A phenylalanine in a loop of the target, a decorator protein from Casjensviridae, offered a large aromatic surface beside a strand edge. The starting design was a 77-residue minibinder that lay against both. All structures and binding outcomes here came from computation, and none was measured.

Target: MTNFGPIAGVSVDNSNANGNIQLFAGESDIVTTQVQLVTGVAYVGGQVLGRVTASGLFAKHDPAATDGSQNATHILGYDVPTPTAGKWEGAYSGGVFNVDALTFNAASNTVQKKIAVFDGTNIVAQRLYGNPAPNSGPV

Starting binder: SYYYFMNGYYVRFAEDPNGNQHLRLAKTEDAAVKKAIKLAIEKGYKIVPPKHPFPGFDEKLFNKVYKKTKKILKKLQ

Predicted complex (target, then binder):
Amino acid sequence: MTNFGPIAGVSVDNSNANGNIQLFAGESDIVTTQVQLVTGVAYVGGQVLGRVTASGLFAKHDPAATDGSQNATHILGYDVPTPTAGKWEGAYSGGVFNVDALTFNAASNTVQKKIAVFDGTNIVAQRLYGNPAPNSGPV
Amino acid sequence: SYYYFMNGYYVRFAEDPNGNQHLRLAKTEDAAVKKAIKLAIEKGYKIVPPKHPFPGFDEKLFNKVYKKTKKILKKLQ
Repeated sequence: MTNFGPIAGVSVDNSNANGNIQLFAGESDIVTTQVQLVTGVAYVGGQVLGRVTASGLFAKHDPAATDGSQNATHILGYDVPTPTAGKWEGAYSGGVFNVDALTFNAASNTVQKKIAVFDGTNIVAQRLYGNPAPNSGPV
Repeated sequence: SYYYFMNGYYVRFAEDPNGNQHLRLAKTEDAAVKKAIKLAIEKGYKIVPPKHPFPGFDEKLFNKVYKKTKKILKKLQ
């Protein structure tokens, strides 16, 4: 079967167990919308995004930022290696996602920190199997 | 690296004023149709057709679920 799922900019379907990764961790509501990206950098599908308040453009989420992009609100739907100014790209704004399928800032280096990125949002990140592994950090 | 396609079927429901799509998924076409009927009858949700291509979603599968659901709902109403 043809199987591709996004992770770090490569298309691989997660429809079976042949090495693909499932993006969604549940059957709750999935909400999709469109965003415009800050240009000059490459984005991968599953990239966690935050909105830069002054411009309204979405950048990679950075928990140390002070420009608004410290607030994670969206997950990019596919790779955008060369974003174009003014172009609308597909993103998720709500749902339950497999935390291992998302791309986080390096500072979010434990499962607990990754889950906490979305506190107070319409996005929930969790492990696909419902349990944190010991090397992923207990909560 | 991994890439997602949805490995299942979608129910698209509810329209929001900002053009956001609200989706639920199921692992089989029959389960998606049953879920869509439940949403429409028990919760009063409006089941809507595919609105946009969104890369990573298969519009043919959306449309299969939508068409079957609308046909069943027409017989029930």

That phenylalanine, target Phe24, touched binder Met6, Leu25 and Phe57. The binder's second strand paired with target Ile30 and Thr32 through Leu23 and Gln21. Its N-terminal loop lay near target Ile21, and a later loop reached target Tyr78 and Tyr92. Every mutation below was made in the binder, starting from the running best.

## Mutant 1: Y2L, Y3K, H52F, P53F

In terms of predicted binding, Y2L, Y3K, H52F and P53F together made the binder superior to the starting design. As the pose shifted, Lys3 packed against target Ile21 and Gly45 and hydrogen-bonded to the Ala101 backbone, whereas Tyr3 had touched Val12. Phe52 settled on target Gln34, Glu89 and Gly90, where His52 had found no lasting partner. Leu2 and Phe53 made only glancing contacts. The new packing plausibly helped, though no single mutation could be credited. This became the running best.

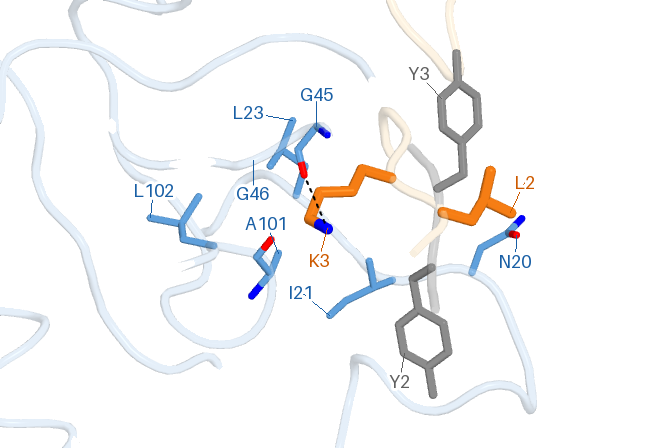
Y3K and Y2L near target Ile21, Gly45 and Ala101, with old side chains gray, new ones orange and target residues blue. The close-ups each come from a single predicted structure, whose polar contacts are dashed; only those that persist from model to model count as bonds in the text.

## Mutant 2: K3S

The K3S change seemed to do nothing to predicted binding. In a shifted pose, the short serine only grazed target Gly19 and Ile21, giving up the lysine's packing and its hydrogen bond to Ala101. Those contacts were apparently dispensable. The running best kept Lys3.

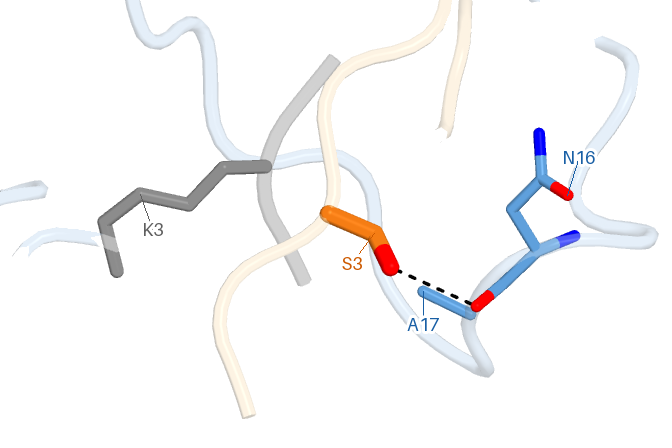
K3S with target Asn16 and Ala17, the old binder overlaid on the new pose.

## Mutant 3: R24Q

According to the prediction, R24Q made the binder no better or worse at holding the target. On the second strand, a salt bridge to target Asp29 became a neutral hydrogen bond. The pose moved and added contacts elsewhere, including binder Phe54 against target Ala91. A polar partner may have been enough for Asp29, or the additions may have compensated. Arg24 stayed.

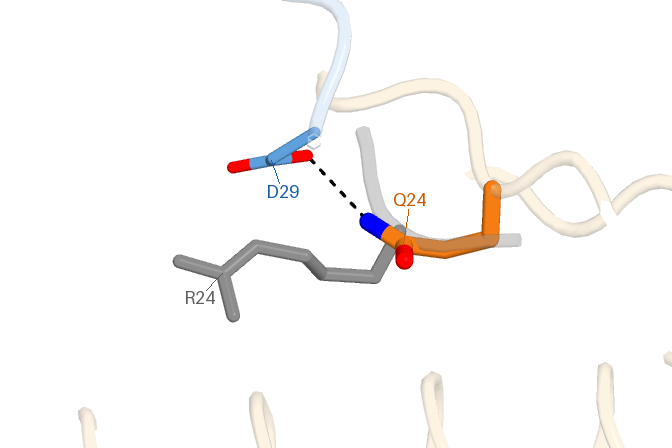
R24Q beside target Asp29.

## Mutant 4: M6S, H22F

For modelled binding, M6S with H22F left the binder inferior to the running best. Met6, in the N-terminal loop, had packed against target Gln22, but serine held no stable contact. On the second strand, Phe22 still touched target Val31 but could not replace the histidine's hydrogen bond to Asp29. Either loss could have mattered, and the mutant was dropped.

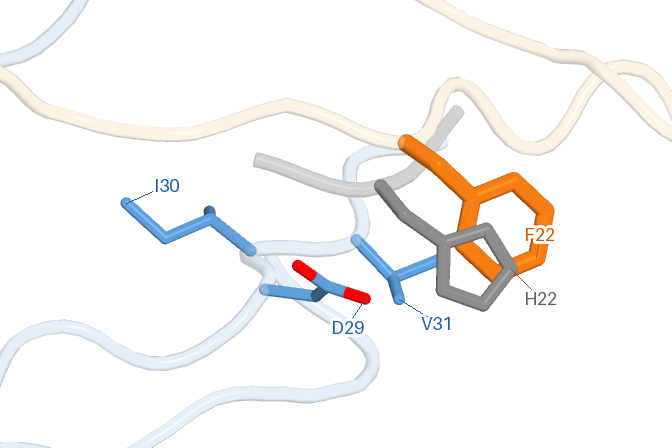
H22F beside target Asp29, Ile30 and Val31.

## Mutant 5: Y9Q, L23K

The Y9Q and L23K changes seemed to hurt predicted binding badly, and no reliable pose emerged. Tyr9 had only brushed target Glu27, while Leu23 had paired with the Ile30 backbone and packed against Ile30 and Thr32. A charge in that snug position was the likelier problem, though it was not tested alone. Neither mutation was kept.

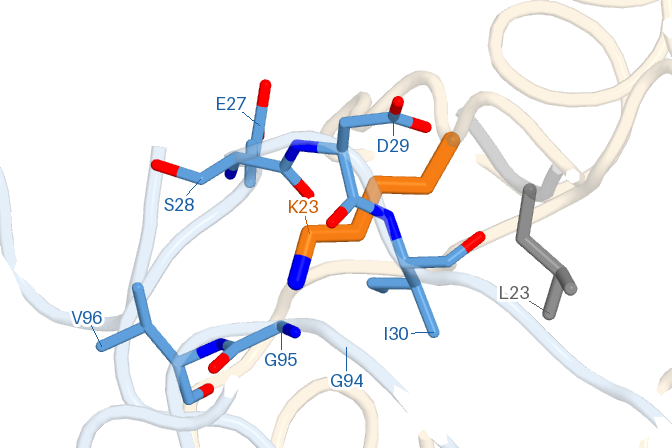
L23K overlaid on the earlier pose, near target Glu27, Asp29 and Ile30.

## Mutant 6: R24I, F52S

According to the prediction, R24I with F52S made the binder far worse at holding the target. The complex could not be modelled with confidence. Isoleucine offered target Asp29 neither a charge nor a side-chain hydrogen bond, and serine lacked the broad ring that had covered Gln34, Glu89 and Gly90. Two separate patches were probably weakened at once, and the mutant was discarded.

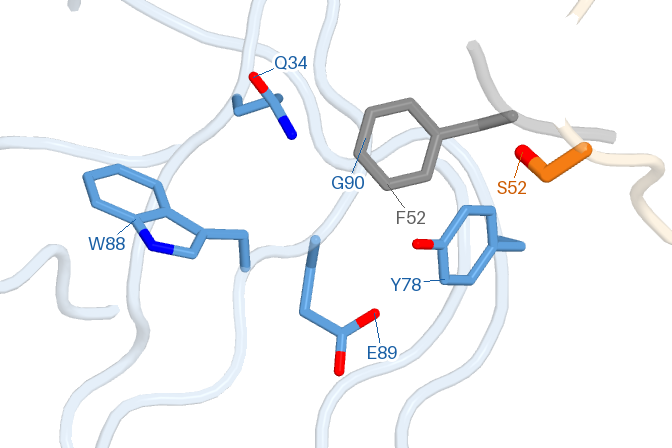
F52S overlaid on the earlier pose, near target Gln34, Glu89 and Gly90.

## Mutant 7: Y4K, Y9I, Q21R, H22F

In predicted binding, Y4K, Y9I, Q21R and H22F left the binder far inferior to the running best, with no trustworthy pose. Binder Tyr4, Gln21 and His22 had hydrogen-bonded to target Leu23, Thr32 and Asp29, respectively. Backbone bonds can survive a substitution, but new side chains may disturb the geometry they require. The cause could not be isolated, and nothing was carried forward.

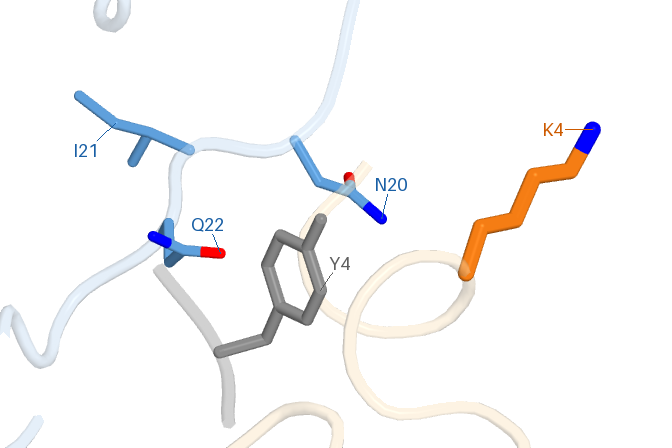
Y4K overlaid on the earlier pose, near target Asn20, Ile21 and Gln22.

## Mutant 8: K3Q, M6L, N20F, R24S

The K3Q, M6L, N20F and R24S changes seemed to do great harm to predicted binding, leaving the pose uncertain. On the second strand, Asn20 had hydrogen-bonded to target Thr33, which a phenylalanine side chain cannot do, and Ser24 was probably too short to reach target Asp29. The loop mutations may also have contributed. The running best stood.

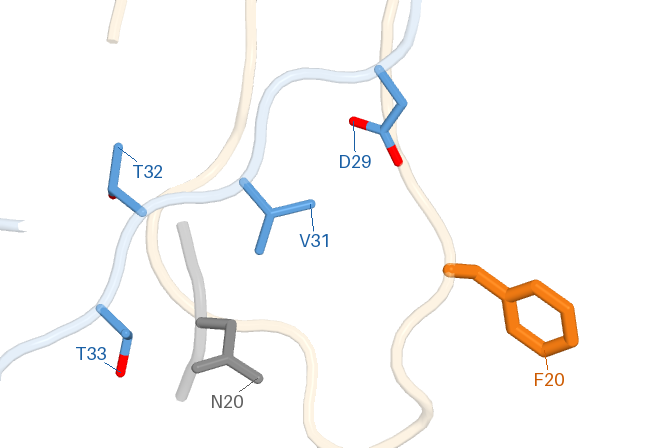
N20F overlaid on the earlier pose, near target Val31, Thr32 and Thr33.

## Mutant 9: F53K

According to the prediction, F53K made the binder better at holding the target. Both residues merely skimmed target Tyr78, so direct contacts did not explain the gain. Lysine may have suited a largely unengaged loop position, and the shifted pose let neighbouring Phe54 pack against target Ala91. This became the running best.

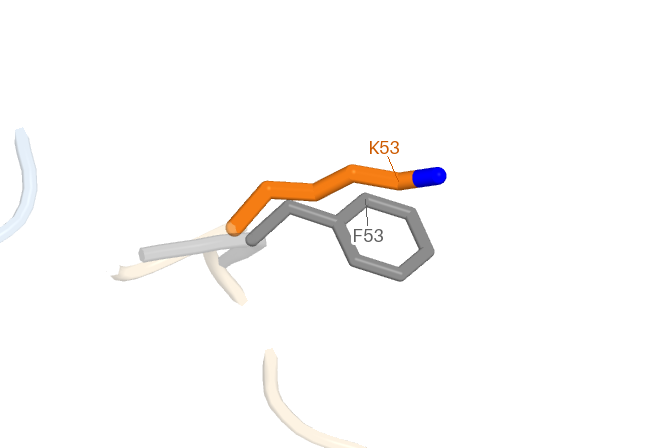
F53K, with no target residue close enough to be drawn.

## Mutant 10: Y4F, F5L

In terms of computed binding, Y4F with F5L made the binder inferior to the running best. Phe4 kept the tyrosine's packing on target Ile21 and Leu23 and added Gly45 and Gly46. Leu5 preserved the phenylalanine's contacts with target Asn20 and Ile21. The contacts gave no reason for the decline, and both mutations were dropped.

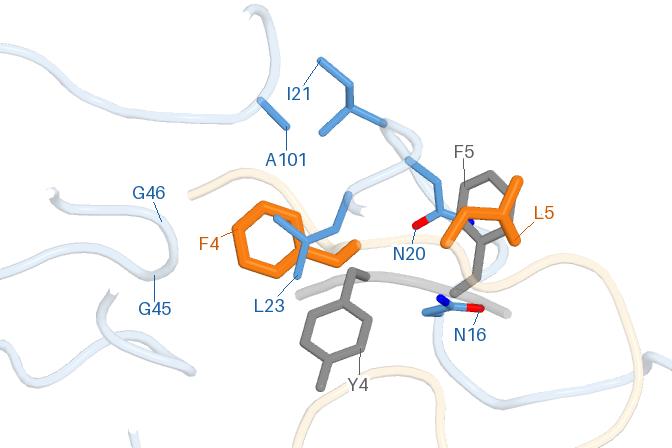
Y4F and F5L near target Asn20, Ile21 and Leu23, the old binder overlaid on the new pose.

## Mutant 11: F54N

The F54N change seemed to hurt predicted binding severely. The loop's Phe54 had nestled among target Thr32, Gly77, Gly90, Ala91 and Tyr92, whereas asparagine scarcely reached Gly77 and Tyr92. The pose shifted, and binder Phe52 left target Gln34 and Glu89 for Thr32. Glycine and alanine leave room for a large ring, which a small polar side chain presumably could not fill. Phe54 was retained.

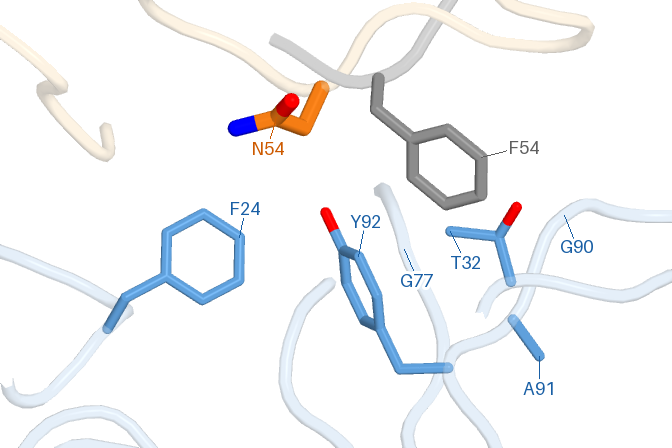
F54N among target Thr32, Gly77, Gly90, Ala91 and Tyr92.

## Mutant 12: Y4M

According to the prediction, Y4M made the binder worse at holding the target. Tyr4 had packed against target Ile21 and Leu23, while Met4 met them through backbone hydrogen bonds instead. These apparently did not make up for the tyrosine's packing, so Tyr4 stayed.

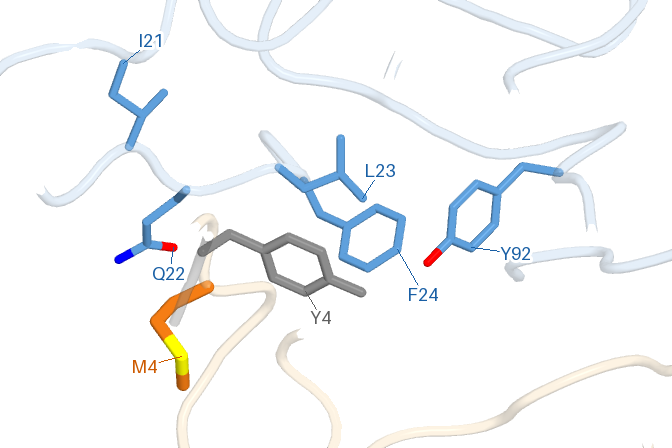
Y4M near target Ile21, Gln22 and Leu23.

## Mutant 13: S1D, L2E, Y4E, L25D

For predicted binding, S1D, L2E, Y4E and L25D made the binder far inferior to the running best. No dependable pose was found. Binder Leu2 and Tyr4 had leaned on target Ile21, Leu25 on target Phe24, and Ser1 had lain near Asp79. The new carboxylates probably suited neither the hydrophobic surfaces nor the like charge. All were discarded.

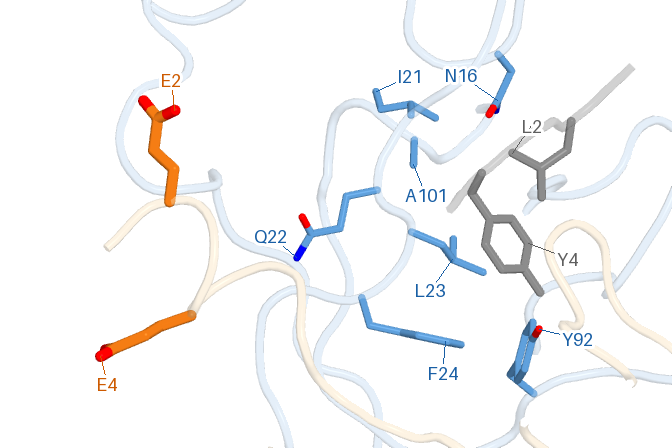
Y4E and L2E overlaid on the earlier pose, near target Ile21, Leu23 and Phe24.

## Mutant 14: L2V, R12F

The L2V and R12F changes seemed to help predicted binding. Val2 gave up the leucine's packing on target Ile21 and only brushed Gly19. On the first strand, Phe12 lost the arginine's salt bridge to target Asp29 and found no regular partner. However, the pose shifted, and binder Lys3 packed against target Ile21 and Ala101 and hydrogen-bonded to the Gly45 backbone. Other loop contacts were lost, so this was at best a partial explanation. The pair entered the running best.

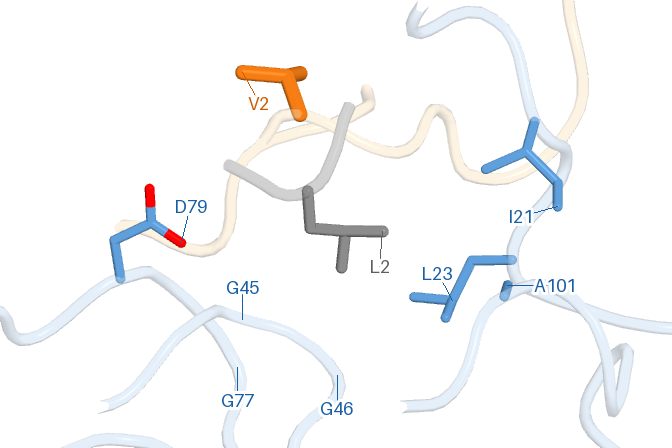
L2V near target Ile21, Gly45 and Ala101.

## Mutant 15: F5M, M6S, K51R, F54D

According to the prediction, F5M, M6S, K51R and F54D made the binder much worse at holding the target. Positions 5 and 6 both lost contact with target Phe24, and Asp54 hardly touched the hollow that phenylalanine had filled. Arg51 gained contacts with target Thr32 and Thr33, evidently too little to compensate. The result echoed F54N, although the blame could not be apportioned. The mutant was dropped.

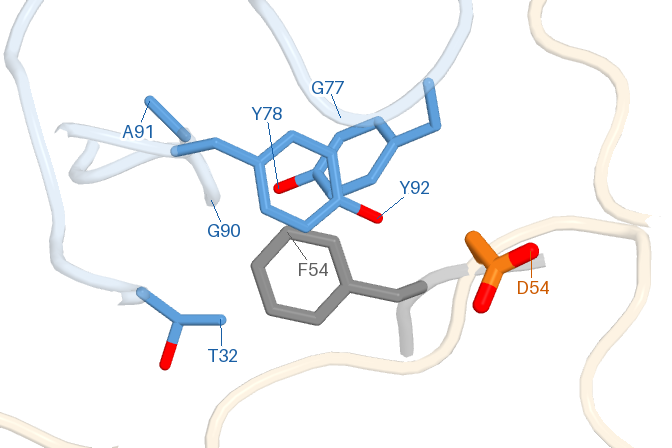
F54D among target Thr32, Gly77, Ala91 and Tyr92.

## Mutant 16: M6Y, F54N

In terms of modelled binding, M6Y with F54N made the binder inferior to the running best. Tyr6 did not maintain the methionine's packing on target Gln22, Phe24 and Gly26, and Asn54 again made only faint contact. Binder Phe52 reached target Thr32, Gly77 and Tyr78, perhaps partly standing in for the missing ring. Neither mutation was kept.

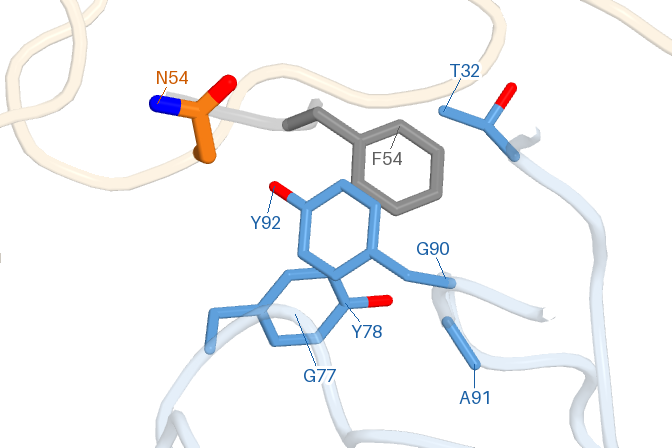
F54N near target Thr32, Gly77, Tyr78 and Tyr92.

## What the target wants

The overall best was mutant 14, predicted to bind far better than the start, with a confidently modelled interface. Its net changes were Y2V, Y3K, R12F, H52F and P53K.

Final binder: SVKYFMNGYYVFFAEDPNGNQHLRLAKTEDAAVKKAIKLAIEKGYKIVPPKFKFPGFDEKLFNKVYKKTKKILKKLQ

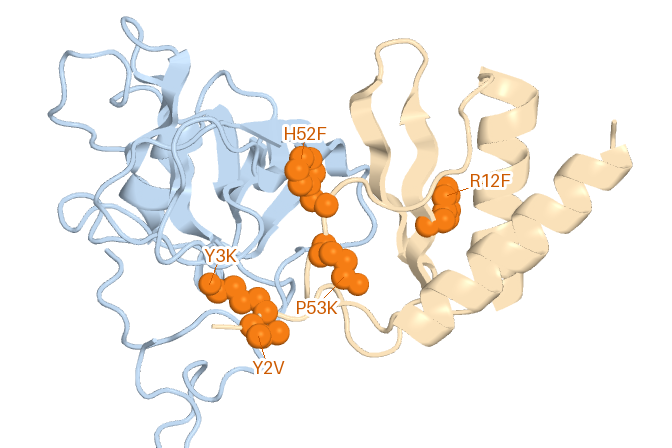
The final complex, with the target pale blue, the binder pale orange and the side chains that differ from the start as orange spheres.

The predictions most clearly favored a large hydrophobic ring at binder position 54, in the hollow around target Gly90, Ala91 and Tyr92. They also favored tyrosine at position 4, against target Ile21. Evidence from combined mutations supported Phe52 beside target Gln34 and Glu89, and hydrophobic residues at binder positions 5, 6, 23 and 25 around target Phe24.

The favored designs kept binder Gln21 and Leu23 paired with the target strand, and offered target Asp29 polar partners: histidine at 22 and arginine or glutamine at 24. Position 3 tolerated serine as well as lysine, and position 53 did better with lysine than phenylalanine. Above all, the predictions argued against small polar residues at 54 and, less directly, against charges on the hydrophobic contacts or stripping away the partners of Asp29 at 22 and 24.